Substitutions in a minibinder against L-rhamnose 1-epimerase

The target was L-rhamnose 1-epimerase from Actinomycetes.

Target sequence: MTSDTPLTRACFQLRVKPERLAEYRERHAAVWPDMLRALKASGWNNYSLFVSDDGLLIGYVETPSLAAAQAAMAETEVNARWQAEMAEFFVDLDGAPDEGFLPLTEVFHLEDQLAALTDTADTADTEGTAR

Starting binder sequence: SRRERLKQQVYQQSLARRDDLFQERYRLRQEVKRASEAAGNTEGAKAEAKRLRAEISKAFREALRATMETFDRQLAAIQ

The two are predicted to dock like this:
Amino acid sequence: MTSDTPLTRACFQLRVKPERLAEYRERHAAVWPDMLRALKASGWNNYSLFVSDDGLLIGYVETPSLAAAQAAMAETEVNARWQAEMAEFFVDLDGAPDEGFLPLTEVFHLEDQLAALTDTADTADTEGTAR
Amino acid sequence: SRRERLKQQVYQQSLARRDDLFQERYRLRQEVKRASEAAGNTEGAKAEAKRLRAEISKAFREALRATMETFDRQLAAIQ
């Protein structure tokens, strides 16, 4: 069923050790089923990880509340095990990857700007239709 | 509408504060890492780094919770 709670966007980066990239990709080809279920139950939506050939990792996720999503994951044993196994893959990281990542700031979102255009066009107090 | 614009302002302030908190956590964890390296990554330095990371995590969760409570109060005041 659709939720009436709007989703927020979050993006972060880490750096995978280049010599471990093949193993990192293999470990993510079939993530543990309990980890997948925990992520979904904790409010992680449209969650993707992207990696470059030289190890730059970009994570993108949508969630009603990143605070609540992270708090829920922190309560699970499966996340503790997953983070412990993943920590060794990253350059310049001490501790759990889900606490040590570099957050990235959103600088552009197309649909937000499109909506602002329709709001501007509708300053005469009528609801417009976006194209 | 004026109400919708006020809600958007509150939302944007909440996101900016969230982003600041995540950046602060990252910066603090990098400082803990650098301090451990400067101390030679001894067993004692690693134990202290682990303790400090736990303190950072606790403070971060508290600040995020407070941010969401403030956001909820501000939204309610508009409705």

Every structure and outcome here reflects a computed prediction of the interface, and none was measured in a lab.

Step 1 combined F22I and K33Y in the binder's first helix and gave a large predicted loss. F22 had packed against target L66, Q70, F101 and P103, while K33 had touched target D94 and formed a salt bridge with D92. The variant could not be placed reliably. A smaller hydrophobic side chain, the missing positive charge or both may have been responsible.

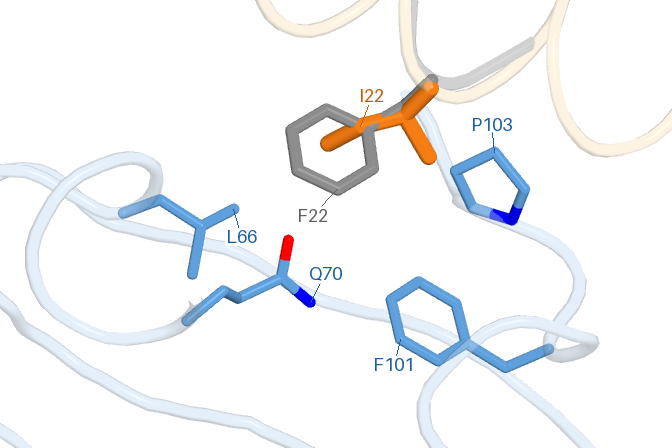
F22I overlaid on the earlier pose, with the old side chain in gray, the new one in orange and target L66, Q70, F101 and P103 in blue. Throughout, dashed lines are the polar contacts of just the one model drawn; the description keeps to bonds found in a majority of the models.

Step 2 made R18G in the first helix, a predicted gain that became the running best. The arginine had hydrogen-bonded to target T8 and the backbone of R9, whereas glycine only grazed target A67. The binder shifted, so that its Y11 hydrogen-bonded to the backbones of target P6 and P64 and its L15 reached target S65. Binder Q23 lost its hydrogen bond to target P103, R29 its salt bridge to E99, and K33 its packing against D94. Removing the long side chain probably let the helix settle into a better overall position.

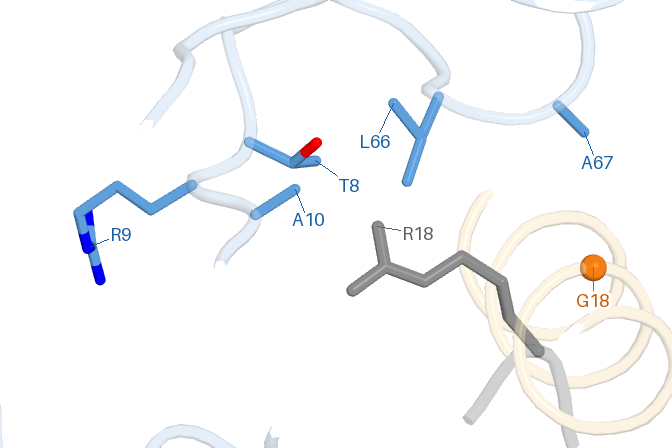
R18G beside target T8, R9, A10, L66 and A67.

Step 3 paired Y26S in the first helix with S57H in the second, and the predicted loss was large. Y26 had lain against target F101, L102 and P103, and S57 had hydrogen-bonded to target E99. No dependable pose emerged. Taking an aromatic ring off a hydrophobic patch was a plausible cause, though the histidine could also have contributed.

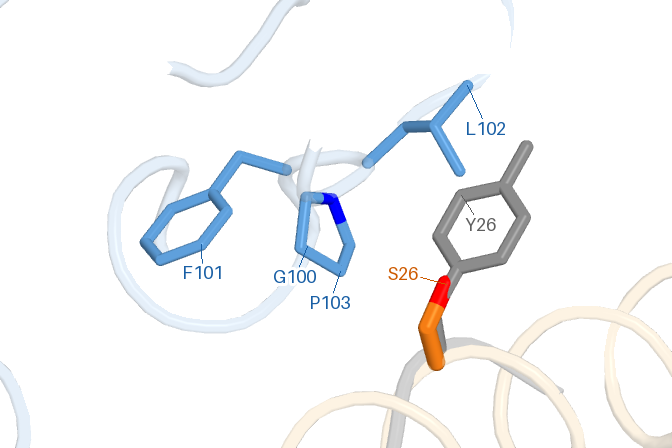
Y26S overlaid on the earlier pose, with target G100, F101, L102 and P103.

In step 4, S36K in the first helix left the prediction about level and was not kept. Serine had made no consistent target contact. Lysine formed a salt bridge with target D94, and binder R29 regained its bridge to target E99. Such pairs may have added little because water competes well for exposed charges.

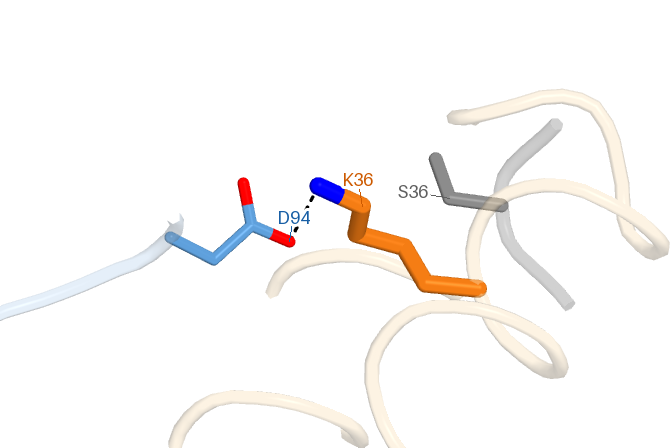
S36K with target D94.

Step 5 tried Y26R, which brought a large predicted loss. The tyrosine had rested on target F101, L102 and P103, and with arginine the binder's placement became uncertain. As a single substitution, this suggested that the patch needed the ring's broad nonpolar face, which a flexible, charged side chain could not supply.

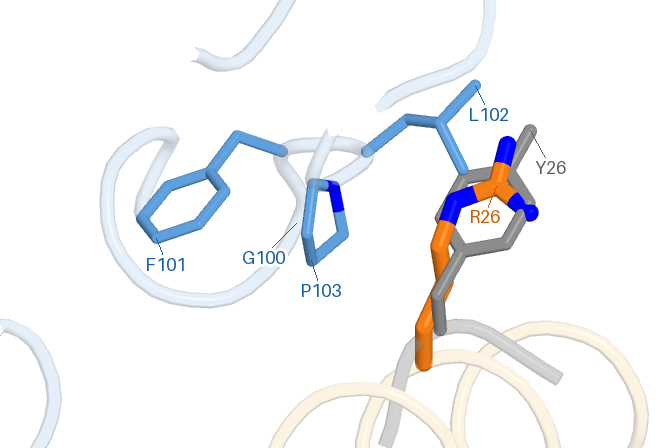
Y26R near target G100, F101, L102 and P103.

Step 6 joined F22I to M68H in the second helix, with essentially no predicted change, and neither was carried forward. Isoleucine kept the contacts with target L66, A67, F101 and P103 but not Q70. Histidine only brushed target A68, where methionine had packed, and binder R25 lost a hydrogen bond to the backbone of target D98. Position 22 therefore seemed not to require a ring. This cast suspicion on K33Y in step 1, although that variant had also still carried R18.

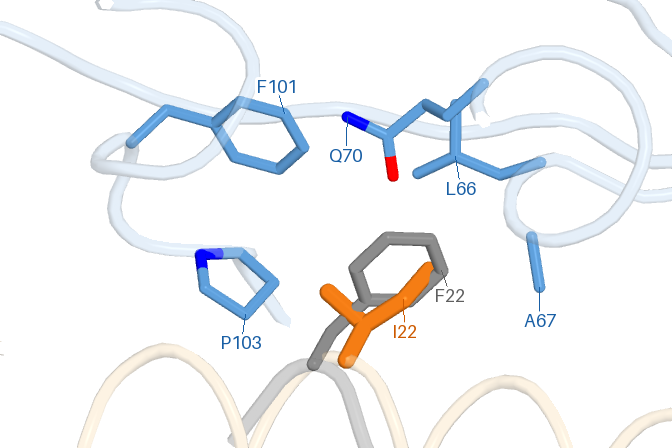
F22I among target L66, A67, Q70, F101 and P103.

Step 7, L15V in the first helix, produced a predicted loss. Leucine had touched target T8 and S65, while valine reached only T8. The smaller side chain may have buried less surface, though the missing S65 contact was not necessarily the cause.

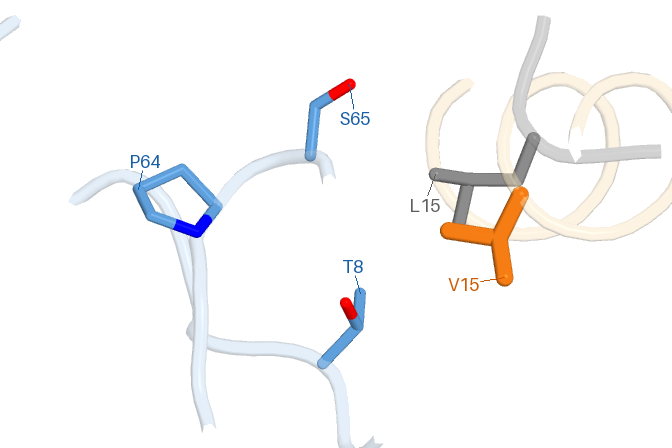
L15V with target T8, P64 and S65.

Step 8 introduced F22L, and a large predicted gain made it the running best. Leucine held on to target L66, A67, F101 and P103 and let go of Q70. Binder Q23 recovered its hydrogen bond to the backbone of target P103 and binder F60 came against target A67, while binder R53 lost a salt bridge to target D94. Leucine apparently fitted this hydrophobic patch in a way that let both helices sit more snugly.

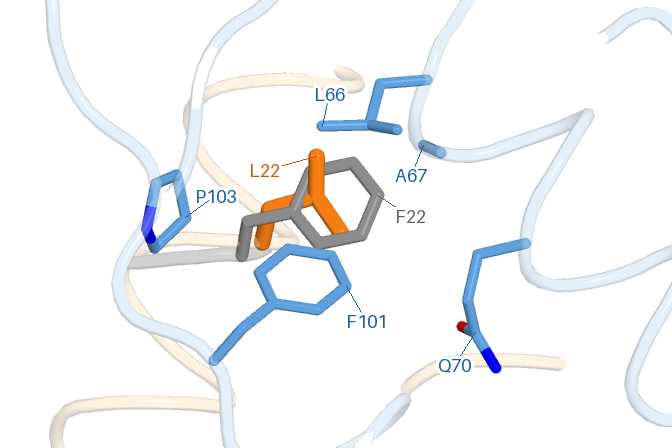
F22L against target L66, A67, Q70, F101 and P103.

At step 9, L22E led to a large predicted loss. Glutamate hydrogen-bonded to the backbone of target A67 and still touched A67 and P103, but no longer met L66 or F101. Binder R25 also lost its bond to the backbone of target E99. The new hydrogen bond probably could not repay the cost of putting a charge among nonpolar residues.

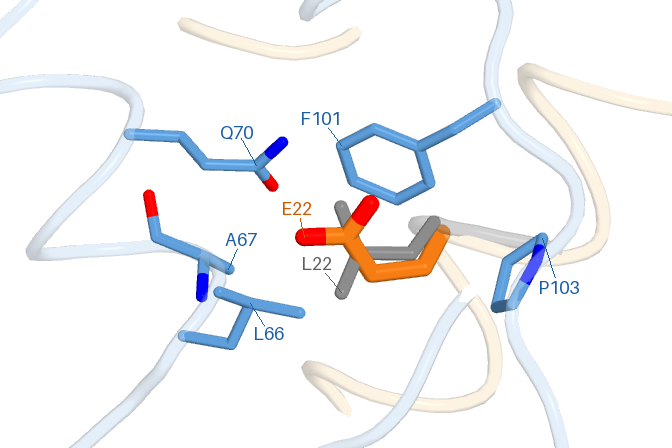
L22E with target L66, A67, Q70, F101 and P103.

Step 10 made L15F and R29Y, both in the first helix, for a large predicted loss. F15 touched target T8 but not S65. R29 had hydrogen-bonded to the backbones of target D94 and E99 and packed against E99 and G100, whereas tyrosine engaged only E99. Binder R53 picked up a bond to the backbone of target D94. Arginine seemed the better match for this acidic stretch, but the effects of the two substitutions could not be separated.

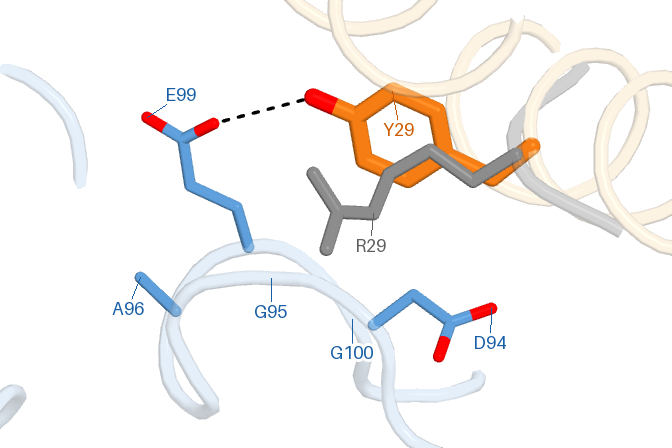
R29Y beside target D94, G95, A96, E99 and G100.

With R53K in the second helix, step 11 was neutral in the prediction, and the running best kept its arginine. Packing against target D94 and G95 gave way to a hydrogen bond with the D94 backbone. Either long, basic side chain appeared acceptable beside this loop.

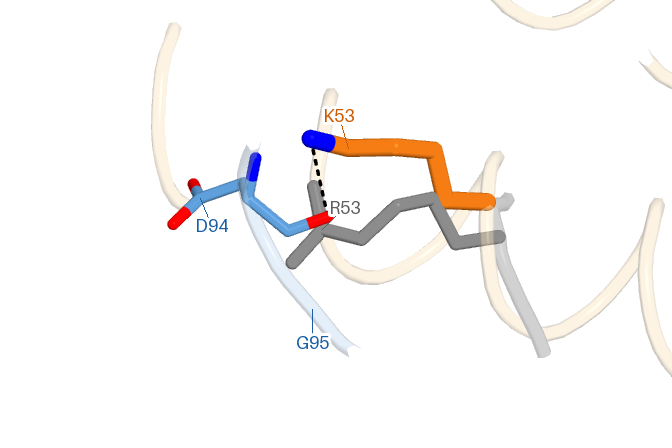
R53K with target D94 and G95.

Step 12 placed L64Y in the second helix and resulted in a large predicted loss. Leucine had touched target A67, and tyrosine extended this to A68 and A71, while binder R53 gained a backbone hydrogen bond and a salt bridge with target D94. These added contacts did not explain the result. The ring may have been too bulky for the space against the target helix.

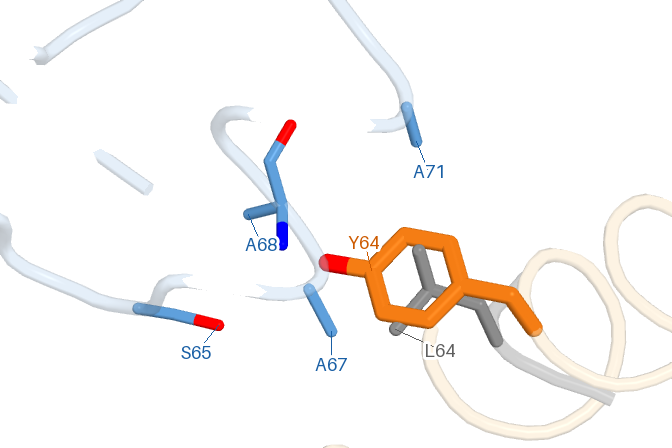
L64Y facing target S65, A67, A68 and A71.

Step 13 combined L64V and F71R in the second helix, giving a predicted gain, and both entered the running best. Valine spread the contact from target A67 to A68 and A71. Binder F71 had packed against target M1, whereas arginine only skimmed target T5. Elsewhere, binder F60 reached target A71, R61 formed a salt bridge with target E75, and R29 hydrogen-bonded to the backbone of target A96. A compact side chain may have suited the alanine-rich surface, but neither substitution was tested alone.

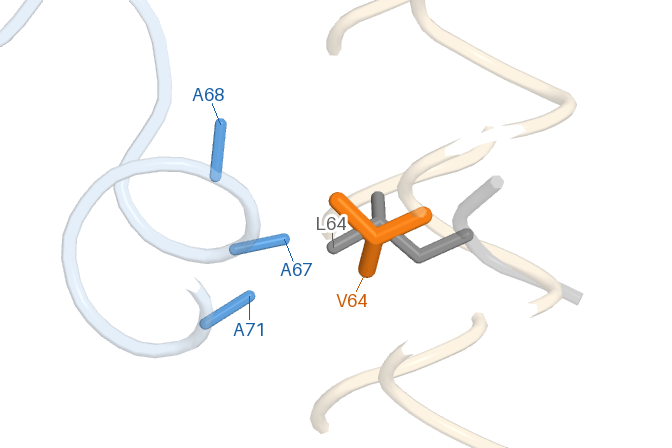
L64V facing target A67, A68 and A71.

In step 14, L15Y came with F60K in the second helix, and a large predicted loss followed. Y15 met target T8 but not S65, and lysine gave up the phenylalanine's packing against target A67 and A71. Binder K33, R53 and R61 gained salt bridges to target D92, D94 and E99, respectively. However, binder R29 lost its bond to target A96 and its bridge to E99, and R53 left target G95. Lost hydrophobic packing at position 60 or crowding at 15 could have outweighed the new charge pairs.

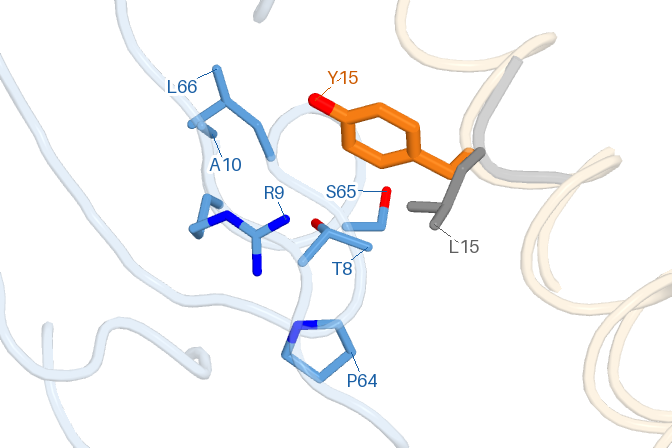
L15Y near target T8, R9, A10, P64, S65 and L66.

Step 15 tested G18I and showed a large predicted loss. Like glycine, isoleucine made only a glancing contact with target A67. Around it, binder Y11, L15 and L22 lost their packing against target T5, S65 and L66, respectively. The added bulk probably held the helix away from the target, consistent with the benefit of removing arginine here.

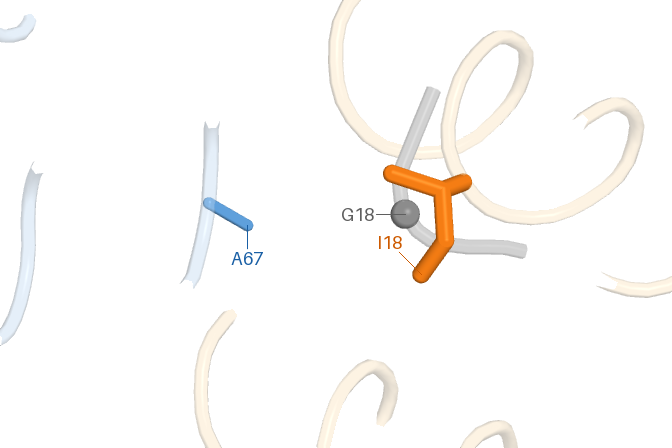
G18I beside target A67.

Step 16 made L15I, which left the prediction about unchanged and was not adopted. Isoleucine touched target T8 and lost S65, just as valine had, so the contacts did not explain their different outcomes. A leucine-sized side chain may have mattered more than reaching S65.

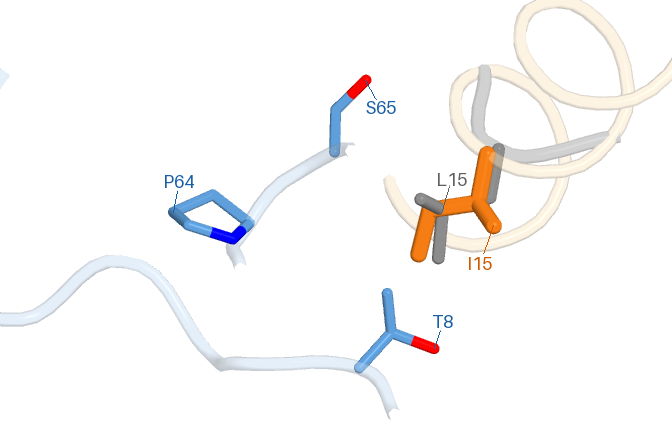
L15I with target T8, P64 and S65.

The best design overall was that of step 13, which carried R18G, F22L, L64V and F71R. It showed a large predicted gain over the start, with a confidently modelled interface.

Final binder sequence: SRRERLKQQVYQQSLARGDDLLQERYRLRQEVKRASEAAGNTEGAKAEAKRLRAEISKAFREAVRATMETRDRQLAAIQ

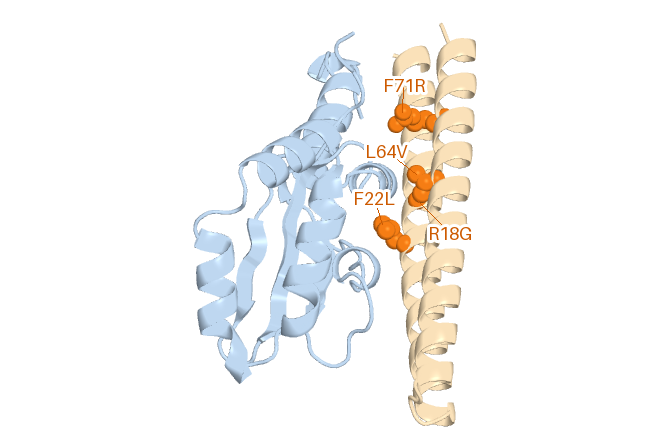
The final complex, with the target in pale blue, the binder in pale orange and the side chains that differ from the start as orange spheres.

Against this target, the predictions favored a hydrophobic center on the binder's first helix, with leucine at 22 against target L66, A67, F101 and P103, and tyrosine at 26 against target F101 and L102. Nearby, they favored glycine at 18 and leucine or isoleucine at 15, beside target T8. On the second helix, the best design laid F60 and a compact V64 on the surface formed by target A67, A68 and A71, though the support for those two residues came from paired substitutions. Polar contacts surrounded this center: binder Q23 and R25 bonded to the target backbone, R29, K33, R53 and S57 faced the acidic stretch from target D92 to E99, and R61 paired with target E75.

The predictions disfavored glutamate at 22, arginine at 26, bulk at 18, tyrosine at 64 and the smaller valine at 15. Aromatic residues at 15, 29 or 33, lysine at 60, and serine at 26 with histidine at 57 appeared only in losing pairs, so their individual costs remained uncertain. Extra salt bridges at the edge brought no evident predicted benefit alone and did not rescue variants with a poorer apparent fit.